# Minibinder edits against a YqaJ viral recombinase domain-containing protein

The target is a YqaJ viral recombinase domain-containing protein from Nematostella vectensis.

Target sequence: MLYGIEEEPKAIALYEKCRNATVNESGLWVHADFPYLGASPDGLIFVDGKLDGIVEVKCLKILKTRTVKQLLDAASTELKATINQQCFKISDEKLVLRPTHAHYYQVQLQLLITNANYCDFVLHSGVGDPHIERIRKDERVQGEIIHHCYKIWKTVLVPEYFLMKVPRNLCPVIFNF

Starting minibinder: NLTPSERKAYGEMGQNIVDFMKEAGKIFKEAKDPKDAREKYLKALKPMAEKNMKILAEFLASQ

This is the structural model for those sequences.
């Protein structure tokens, strides 16, 4: 069942109404220095003709019949523990994307690639207002991303570029720097 | 030196980056005009570029 795909247009429309915003469709974004890294946000927000933010929408089945507020107000201790084990933590009666989860790093990568100022991470509700967390660039994570992108370049891509004339039949070349 | 987790992630990313560069070169050589190039890019390279983003994100989350 393609619930998320079919529900995404409604989620975007509800987000637009909630924020009084216009969301533009996105194509693929690539980073100028690392063109092999690409991002396709669910939406783009322009202010004065310039990219201001991006939108990422998640249509979770647990929110099909309830809002995040309703879920948290009614949640048993067991249900709250299950939520905390996944990609969110519960903080001040909100869901916050865990900074240690791959989804958080994906948001940060999208912010690096697009150079947007923020990502509105939207949890769509089938019955009410969406839950929105605005995530901004995290300097520590941005630094980690850039560090590893350059390390991959130096240890893998430079050797492969210079050795492309030679048949490949073994392991990648490893350089000791 | 590379840690074992770095060796695994960099190996997978490295292979995907090489495949990306090969496909990009193929598109450059075979595309008839900029519109055709964009269509070929979106079909072939977009999944590779998004895969690389996801591999890097998973690696960073595992540190």
């Amino acid at each position: 069942m393609l619930y998320g795909i079919e529900e995404e247009p409604k989620a975007i429309a509800l987000y637009e109404k909630c924020r009084n915003a216009t969301v533009n469709e996105s194509g693929l974004w690539v980073h100028a220095d690392f063109p092999y890294l690409g991002a396709s946000p669910d939406g783009l927000i322009f202010v004065d003709g310039k990219l201001d933010g991006i939108v990422e929408v998640k249509c979770l089945k647990i929110l099909k019949t309830r809002t995040v507020k309703q879920l948290l107000d009614a949640a048993s201790t067991e249900l709250k523990a299950t939520i905390n084990q996944q990609c969110f933590k519960i903080s001040d009666e909100k869901l916050v994307l865990r900074p240690t989860h791959a989804h958080y790093y994906q948001v940060q990568l999208q912010l690096l690639i697009t150079n947007a100022n923020y990502c509105d991470f939207v949890l769509h509700s089938g019955v009410g207002d969406p839950h929105i967390e605005r995530i901004r660039k995290d300097e520590r994570v941005q630094g980690e991303i850039i560090h590893h992108c350059y390390k991959i370049w130096k240890t893998v891509l430079v050797p492969e570029y210079f050795l492309m004339k030679v048949p490949r039949n073994l392991c990648p070349v490893i350089f000791n720097f | 030196n590379l840690t074992p987790s770095e060796r695994k992630a960099y190996g997978e990313m490295g292979q995907n980056i090489v495949d990306f560069m090969k496909e990009a070169g193929k598109i450059f050589k075979e595309a008839k005009d900029p519109k055709d190039a964009r269509e070929k890019y979106l079909k072939a390279l977009k999944p590779m570029a998004e895969k690389n983003m996801k591999i890097l994100a998973e690696f960073l989350a595992s540190q």

Every structure and binding outcome here is a computed prediction, and nothing has been measured.

## The second helix near target Tyr105

With p.Ala57Phe, predicted affinity is lower than for the starting design. Binder Ala57, in the second helix, rests against target Tyr105 and Gln106, and the ring extends to Ala102 and Leu109 as well. New contacts appear elsewhere too, but binder Asn52 loses its hydrogen bond to the target Tyr36 backbone, while binder Leu56 and Ala61 leave target Leu109 and Ala102. The ring probably crowds its neighbours out of place.

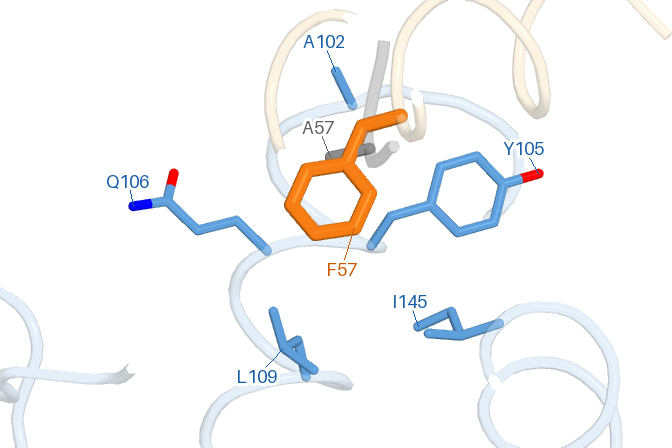
The p.Ala57Phe edit near target Ala102, Tyr105, Gln106 and Leu109, with the old side chain gray, the new one orange and target residues blue. Here and below, any dashes link polar atoms that lie close in one sampled model; the text follows the consensus of the predictions, so the two can differ.

The edit p.Leu60His is predicted to be very harmful. Binder Leu60 lies among target Tyr105, Ile145 and His148, whereas the mutant cannot be placed on the target with confidence. This largely nonpolar pocket seems to suit an aliphatic side chain far better than a polar ring that needs hydrogen-bond partners.

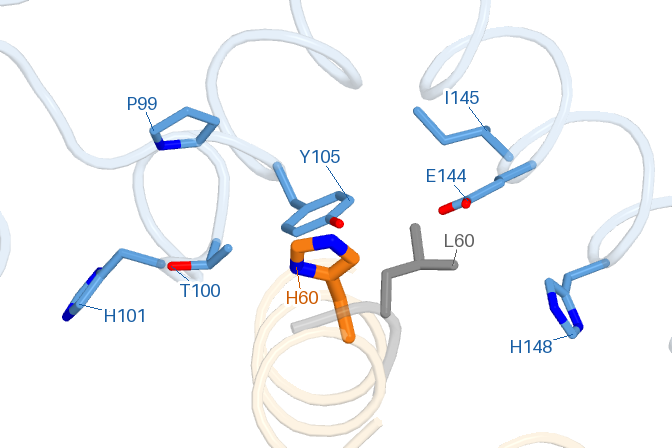
The p.Leu60His mutant laid onto the earlier pose, near target Tyr105, Ile145 and His148.

The modelled interaction gets weaker with p.Ala57Thr. Threonine touches target Tyr105 and Gln106 just as alanine does, but binder Leu56 again parts from target Leu109. Since both a large ring and a small branched side chain disturb that contact, the helices probably meet too closely here for much more than a methyl group.

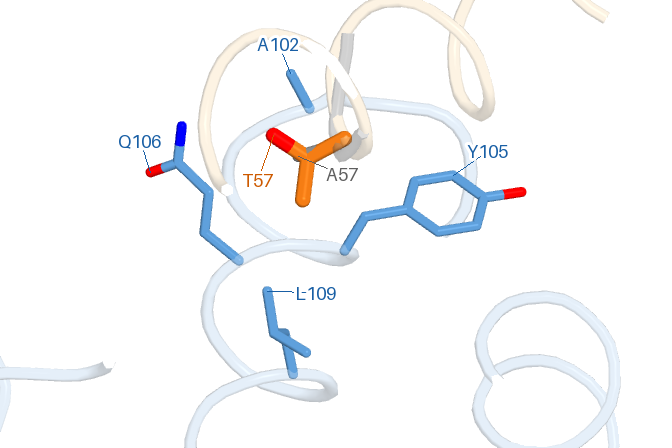
The p.Ala57Thr edit beside target Tyr105 and Gln106.

Together, p.Ala49Trp, p.Asn52Leu, p.Met53Leu and p.Ala61Leu leave predicted affinity about unchanged, although the binder shifts. Binder Ala49 offers a backbone hydrogen bond to target Gly38; Trp49 still bonds to that backbone and reaches target Leu37, Leu109 and Cys149. Binder Leu52 gives up the bond to target Tyr36, Leu53 trades target Ala39 and Gln110 for Tyr105 and Gln106, and Leu61 moves to target Thr100. The salt bridge from binder Glu6 to target Lys151 breaks, and one forms between binder Lys46 and target Asp42. Gains and losses appear to cancel, and the starting design remains the current lead.

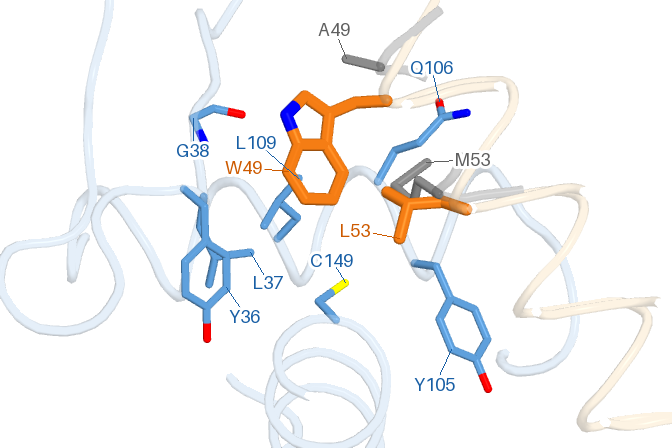
The p.Met53Leu and p.Ala49Trp edits near target Leu37, Gly38, Tyr105 and Leu109, with the old binder laid onto the new pose.

For p.Arg7Lys, p.Leu42Ile, p.Phe59Asn and p.Ala61Asp combined, the predicted effect is strongly negative, and no reliable pose emerges. Binder positions 7 and 42 have little or no contact to lose, but Phe59 leans on target His148, and Ala61 on target Ala102 and Tyr105. Putting polar or charged groups on those surfaces is a plausible cause, though no edit is tested alone.

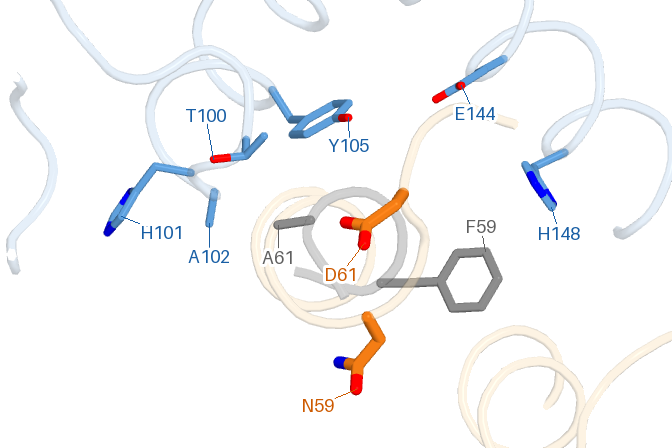
The p.Ala61Asp and p.Phe59Asn edits laid onto the earlier pose, near target Ala102, Tyr105 and His148.

The edit p.Glu58Asp is predicted to be harmless, with no real gain. Binder Glu58 touches target Ala102, and the shorter aspartate keeps the charge but only grazes it. That contact apparently contributes little, and Glu58 stays.

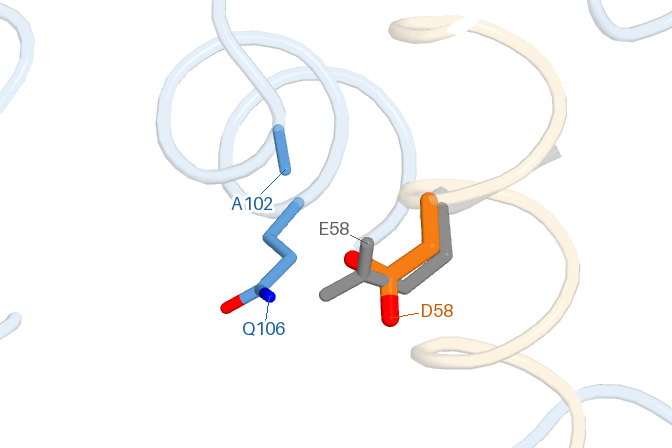
The p.Glu58Asp edit near target Ala102 and Gln106.

## Around target Tyr36 and His148

The modelled interface improves with p.Met21Tyr. Binder Met21, in the first helix, has no lasting contact with the target, whereas tyrosine reaches target Tyr36 and Ile174. Binder Met53 also picks up target Gln106. A broad ring probably covers these aromatic and aliphatic surfaces better than flexible methionine can. This mutant becomes the current lead.

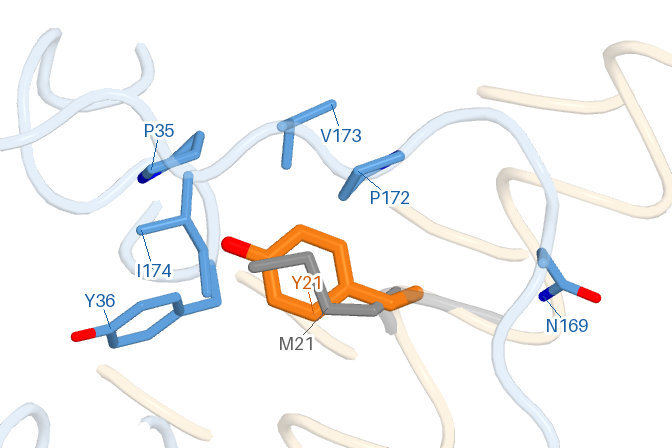
The p.Met21Tyr edit near target Pro35, Tyr36 and Ile174.

Predicted affinity is far lower with p.Phe28Trp, p.Ala49Val, p.Met53Tyr and p.Leu56Arg, and the binder's placement becomes uncertain. In the current lead, Phe28 makes no steady target contact and Ala49 bonds to the backbone of target Gly38. Binder Met53 lies against target Gln106 and Leu109, and binder Leu56 against target Leu37 and Leu109. A charged arginine among leucines, next to a rigid tyrosine, could spoil this hydrophobic patch, but the blame cannot be assigned to one edit.

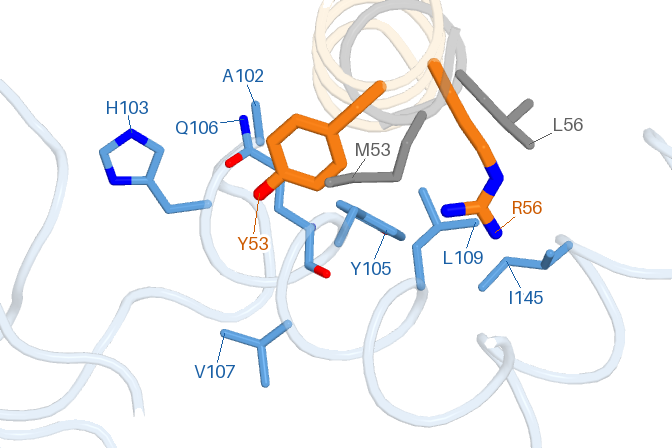
The p.Met53Tyr and p.Leu56Arg edits laid onto the earlier pose, near target Tyr105, Gln106 and Leu109.

With p.Phe59Leu, the modelled interaction gets weaker. Binder Phe59 sits against target His148, which leucine hardly reaches. Binder Glu6 and Leu56 gain contact with that histidine, and binder Gln63 hydrogen-bonds to it, without making up the difference. A flat aromatic face seems the better partner for the imidazole ring.

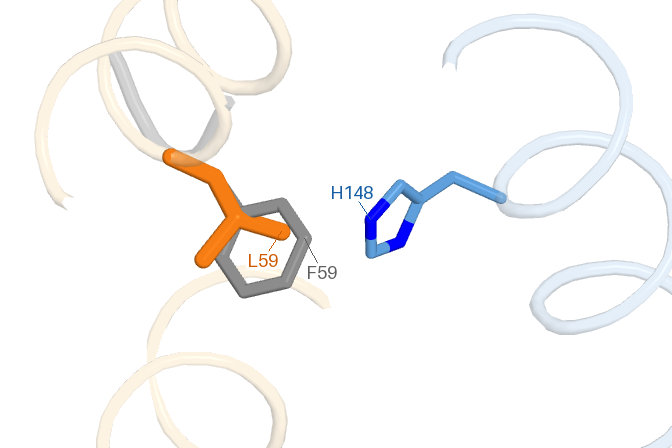
The p.Phe59Leu edit beside target His148.

The predicted effect of p.Phe28Tyr is neutral. Neither ring at this first-helix position holds a steady contact with the target, so the added hydroxyl presumably has little to gain or disturb. The edit is not kept.

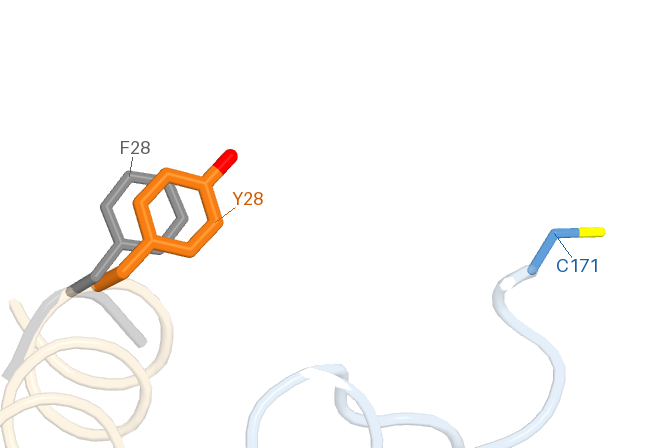
The p.Phe28Tyr edit, with target Cys171 drawn.

## The target loop around Gly38

Predicted affinity is higher with p.Ala49Leu. The backbone hydrogen bond from binder position 49 to target Gly38 survives, and leucine adds side-chain contact along target Tyr36, Leu37 and Gly38. Nearby contacts rearrange: binder Met13 gains target Tyr36, while binder Phe20 and Tyr21 lose it, and Phe20 also leaves target Pro35. Leucine seems to fill space that alanine leaves open along the loop. It joins Tyr21 in the current lead.

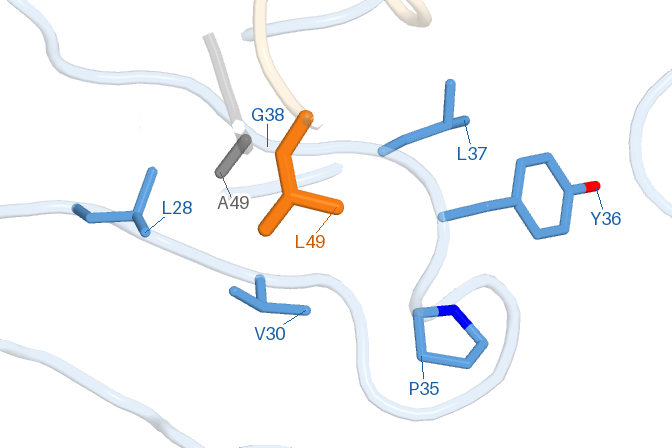
The p.Ala49Leu edit beside target Tyr36, Leu37 and Gly38.

The modelled interface deteriorates sharply with p.Leu49Tyr. Tyrosine keeps leucine's neighbours, reaches target Leu28 and Val30, and hydrogen-bonds to the backbone of target Pro35. However, the backbone bond to target Gly38 disappears, as do the contact of binder Lys46 with target Leu28 and the bond from binder Glu50 to target Ser40. The ring may pry the helix out of register with the loop. The earlier Trp49 mutant accommodates an even larger ring, but with other edits and a shifted pose.

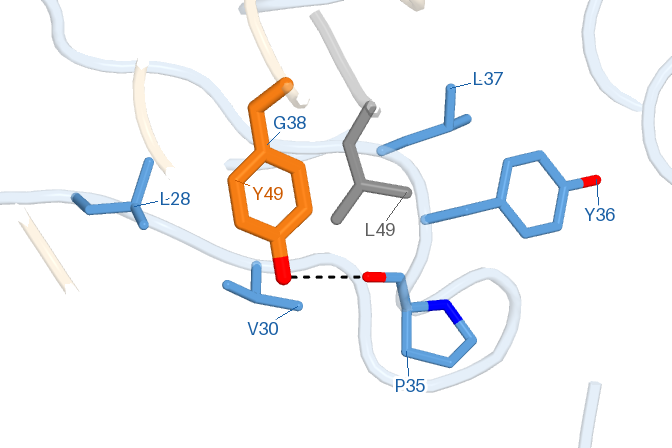
The p.Leu49Tyr edit among target Leu28, Val30 and Pro35 to Gly38.

## The binder's first helix and the target surface near Ser40

The combination of p.Asn1Tyr, p.Glu6Leu, p.Gly14Trp and p.Glu58Trp is predicted to be very harmful, leaving no dependable model of the complex. In the current lead, Asn1 brushes target Lys151, Glu6 forms a salt bridge with it, Gly14 lies just off target Val156, and Glu58 touches target Ala102. Leucine cannot preserve the charge pair, and tryptophan may not fit in a glycine's place. Either could contribute, as could the other edits.

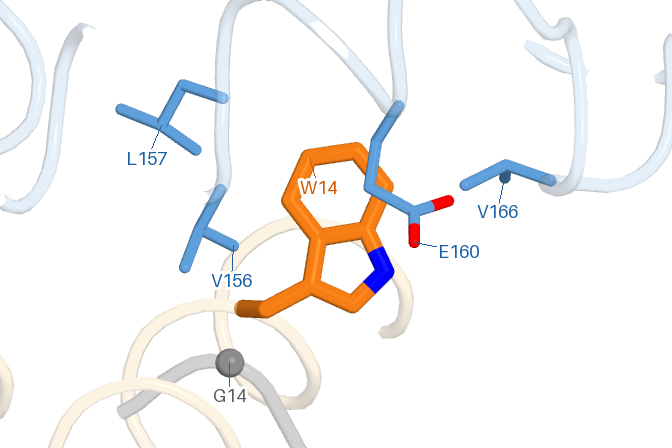
The p.Gly14Trp edit near target Val156, Leu157, Glu160 and Val166.

With p.Asn16Gly, the modelled interaction gets much weaker, although neither residue has a steady target contact. Binder Leu49 gains target Leu28 and binder Leu56 loses target Leu37, shifts too modest to explain the drop. Glycine favors helices poorly, so it may loosen the binder's first helix.

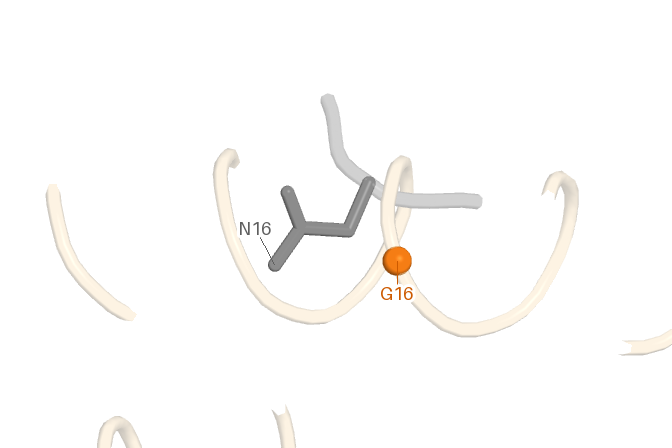
The p.Asn16Gly edit, with no target residue close enough to be drawn.

For p.Val18Ala, p.Phe28Pro, p.Pro47Ala and p.Glu50Leu together, the predicted effect is positive. Binder positions 18, 28 and 47 make no steady target contact before or after. Binder Glu50 hydrogen-bonds to target Ser40, including its backbone, and leucine exchanges those bonds for close contact with target Ala39 and Ser40. That nonpolar cover may help, and removing Pro47 may steady the second helix, but no mutant separates these effects. All four edits enter the current lead.

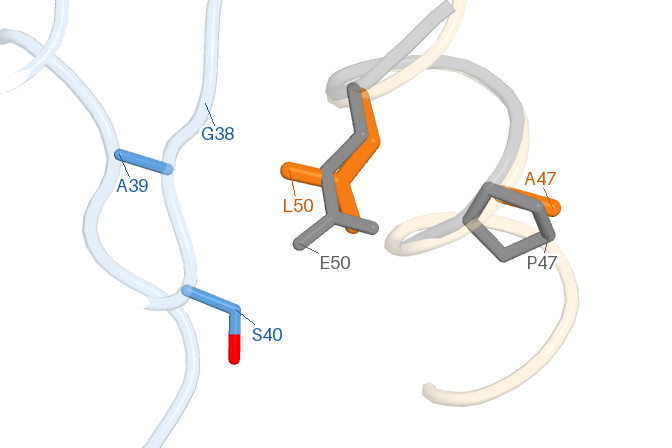
The p.Glu50Leu and p.Pro47Ala edits near target Gly38, Ala39 and Ser40.

Predicted affinity is much lower with p.Tyr10Trp, p.Tyr41Phe, p.Leu50Gly and p.Ala57Leu, and the mutant finds no convincing position on the target. Binder Tyr10 hydrogen-bonds to target His148 and lies across target Lys151, Ile152 and Val156, while binder Tyr41 has no steady contact in the current lead. Tryptophan lacks the tyrosine hydroxyl, glycine removes the side chain covering target Ala39 and Ser40, and leucine enlarges the seemingly cramped position 57. Each is a plausible liability, and none is isolated.

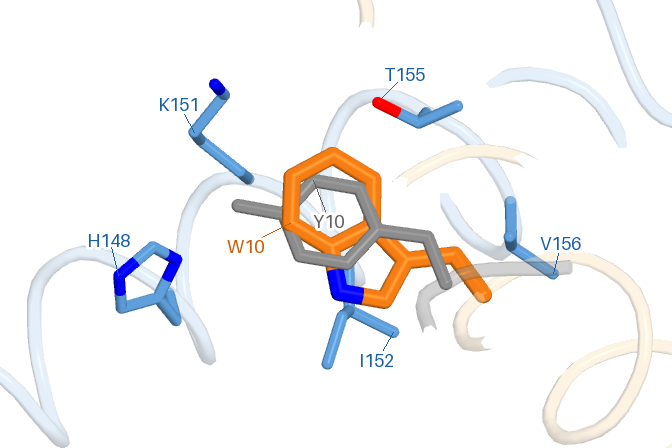
The p.Tyr10Trp edit near target His148, Lys151, Ile152 and Val156.

## What the target wants from a binder

The best design carries p.Val18Ala, p.Met21Tyr, p.Phe28Pro, p.Pro47Ala, p.Ala49Leu and p.Glu50Leu. Its predicted affinity is far higher than that of the starting design, and its interface is modelled with confidence.

Final minibinder: NLTPSERKAYGEMGQNIADFYKEAGKIPKEAKDPKDAREKYLKALKAMLLKNMKILAEFLASQ

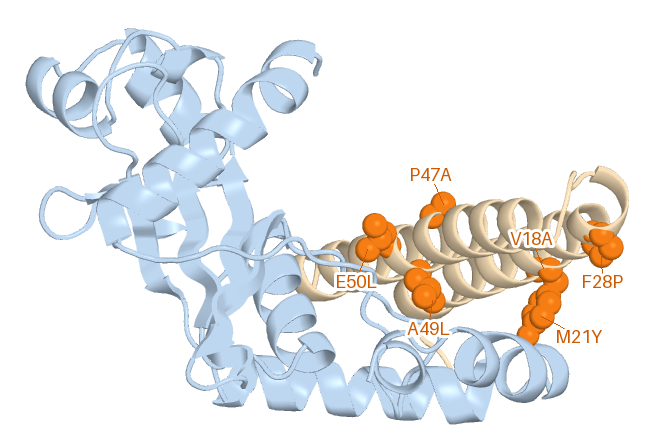
The whole final complex, with the target pale blue, the binder pale orange and side chains that differ from the start as orange spheres.

The predictions favor a mostly nonpolar second helix fitted closely to the target. Binder position 49 does best with leucine, which in the final design covers target Leu28, Val30, Tyr36 and Leu37 while keeping the backbone bond to Gly38. Position 57 favors alanine against target Tyr105 and Gln106, position 59 an aromatic ring against target His148, and position 60 leucine among target Tyr105, Ile145 and His148. Binder Leu50, Met53, Leu56 and Ala61 complete this face, and Asn52 bonds to the target Tyr36 backbone, though none is tested alone.

On the first helix, the best model retains the Glu6 salt bridge to target Lys151 and the Tyr10 hydrogen bond to target His148, with binder Met13 and Ile17 covering target Tyr36, Ile152 and Leu157. Tyrosine at binder position 21 is predicted to help when introduced, although it is not among the final design's steady contacts. Binder position 28 appears tolerant, and position 58 accepts a shorter acid.

The predictions argue against larger side chains at binder position 57, histidine at 60, leucine at 59, tyrosine at 49 and glycine at 16. They also suggest, less directly, keeping new charges off the nonpolar face. Added contacts tend to pay off here only when the backbone hydrogen bonds to the target's Tyr36 to Gly38 loop stay intact.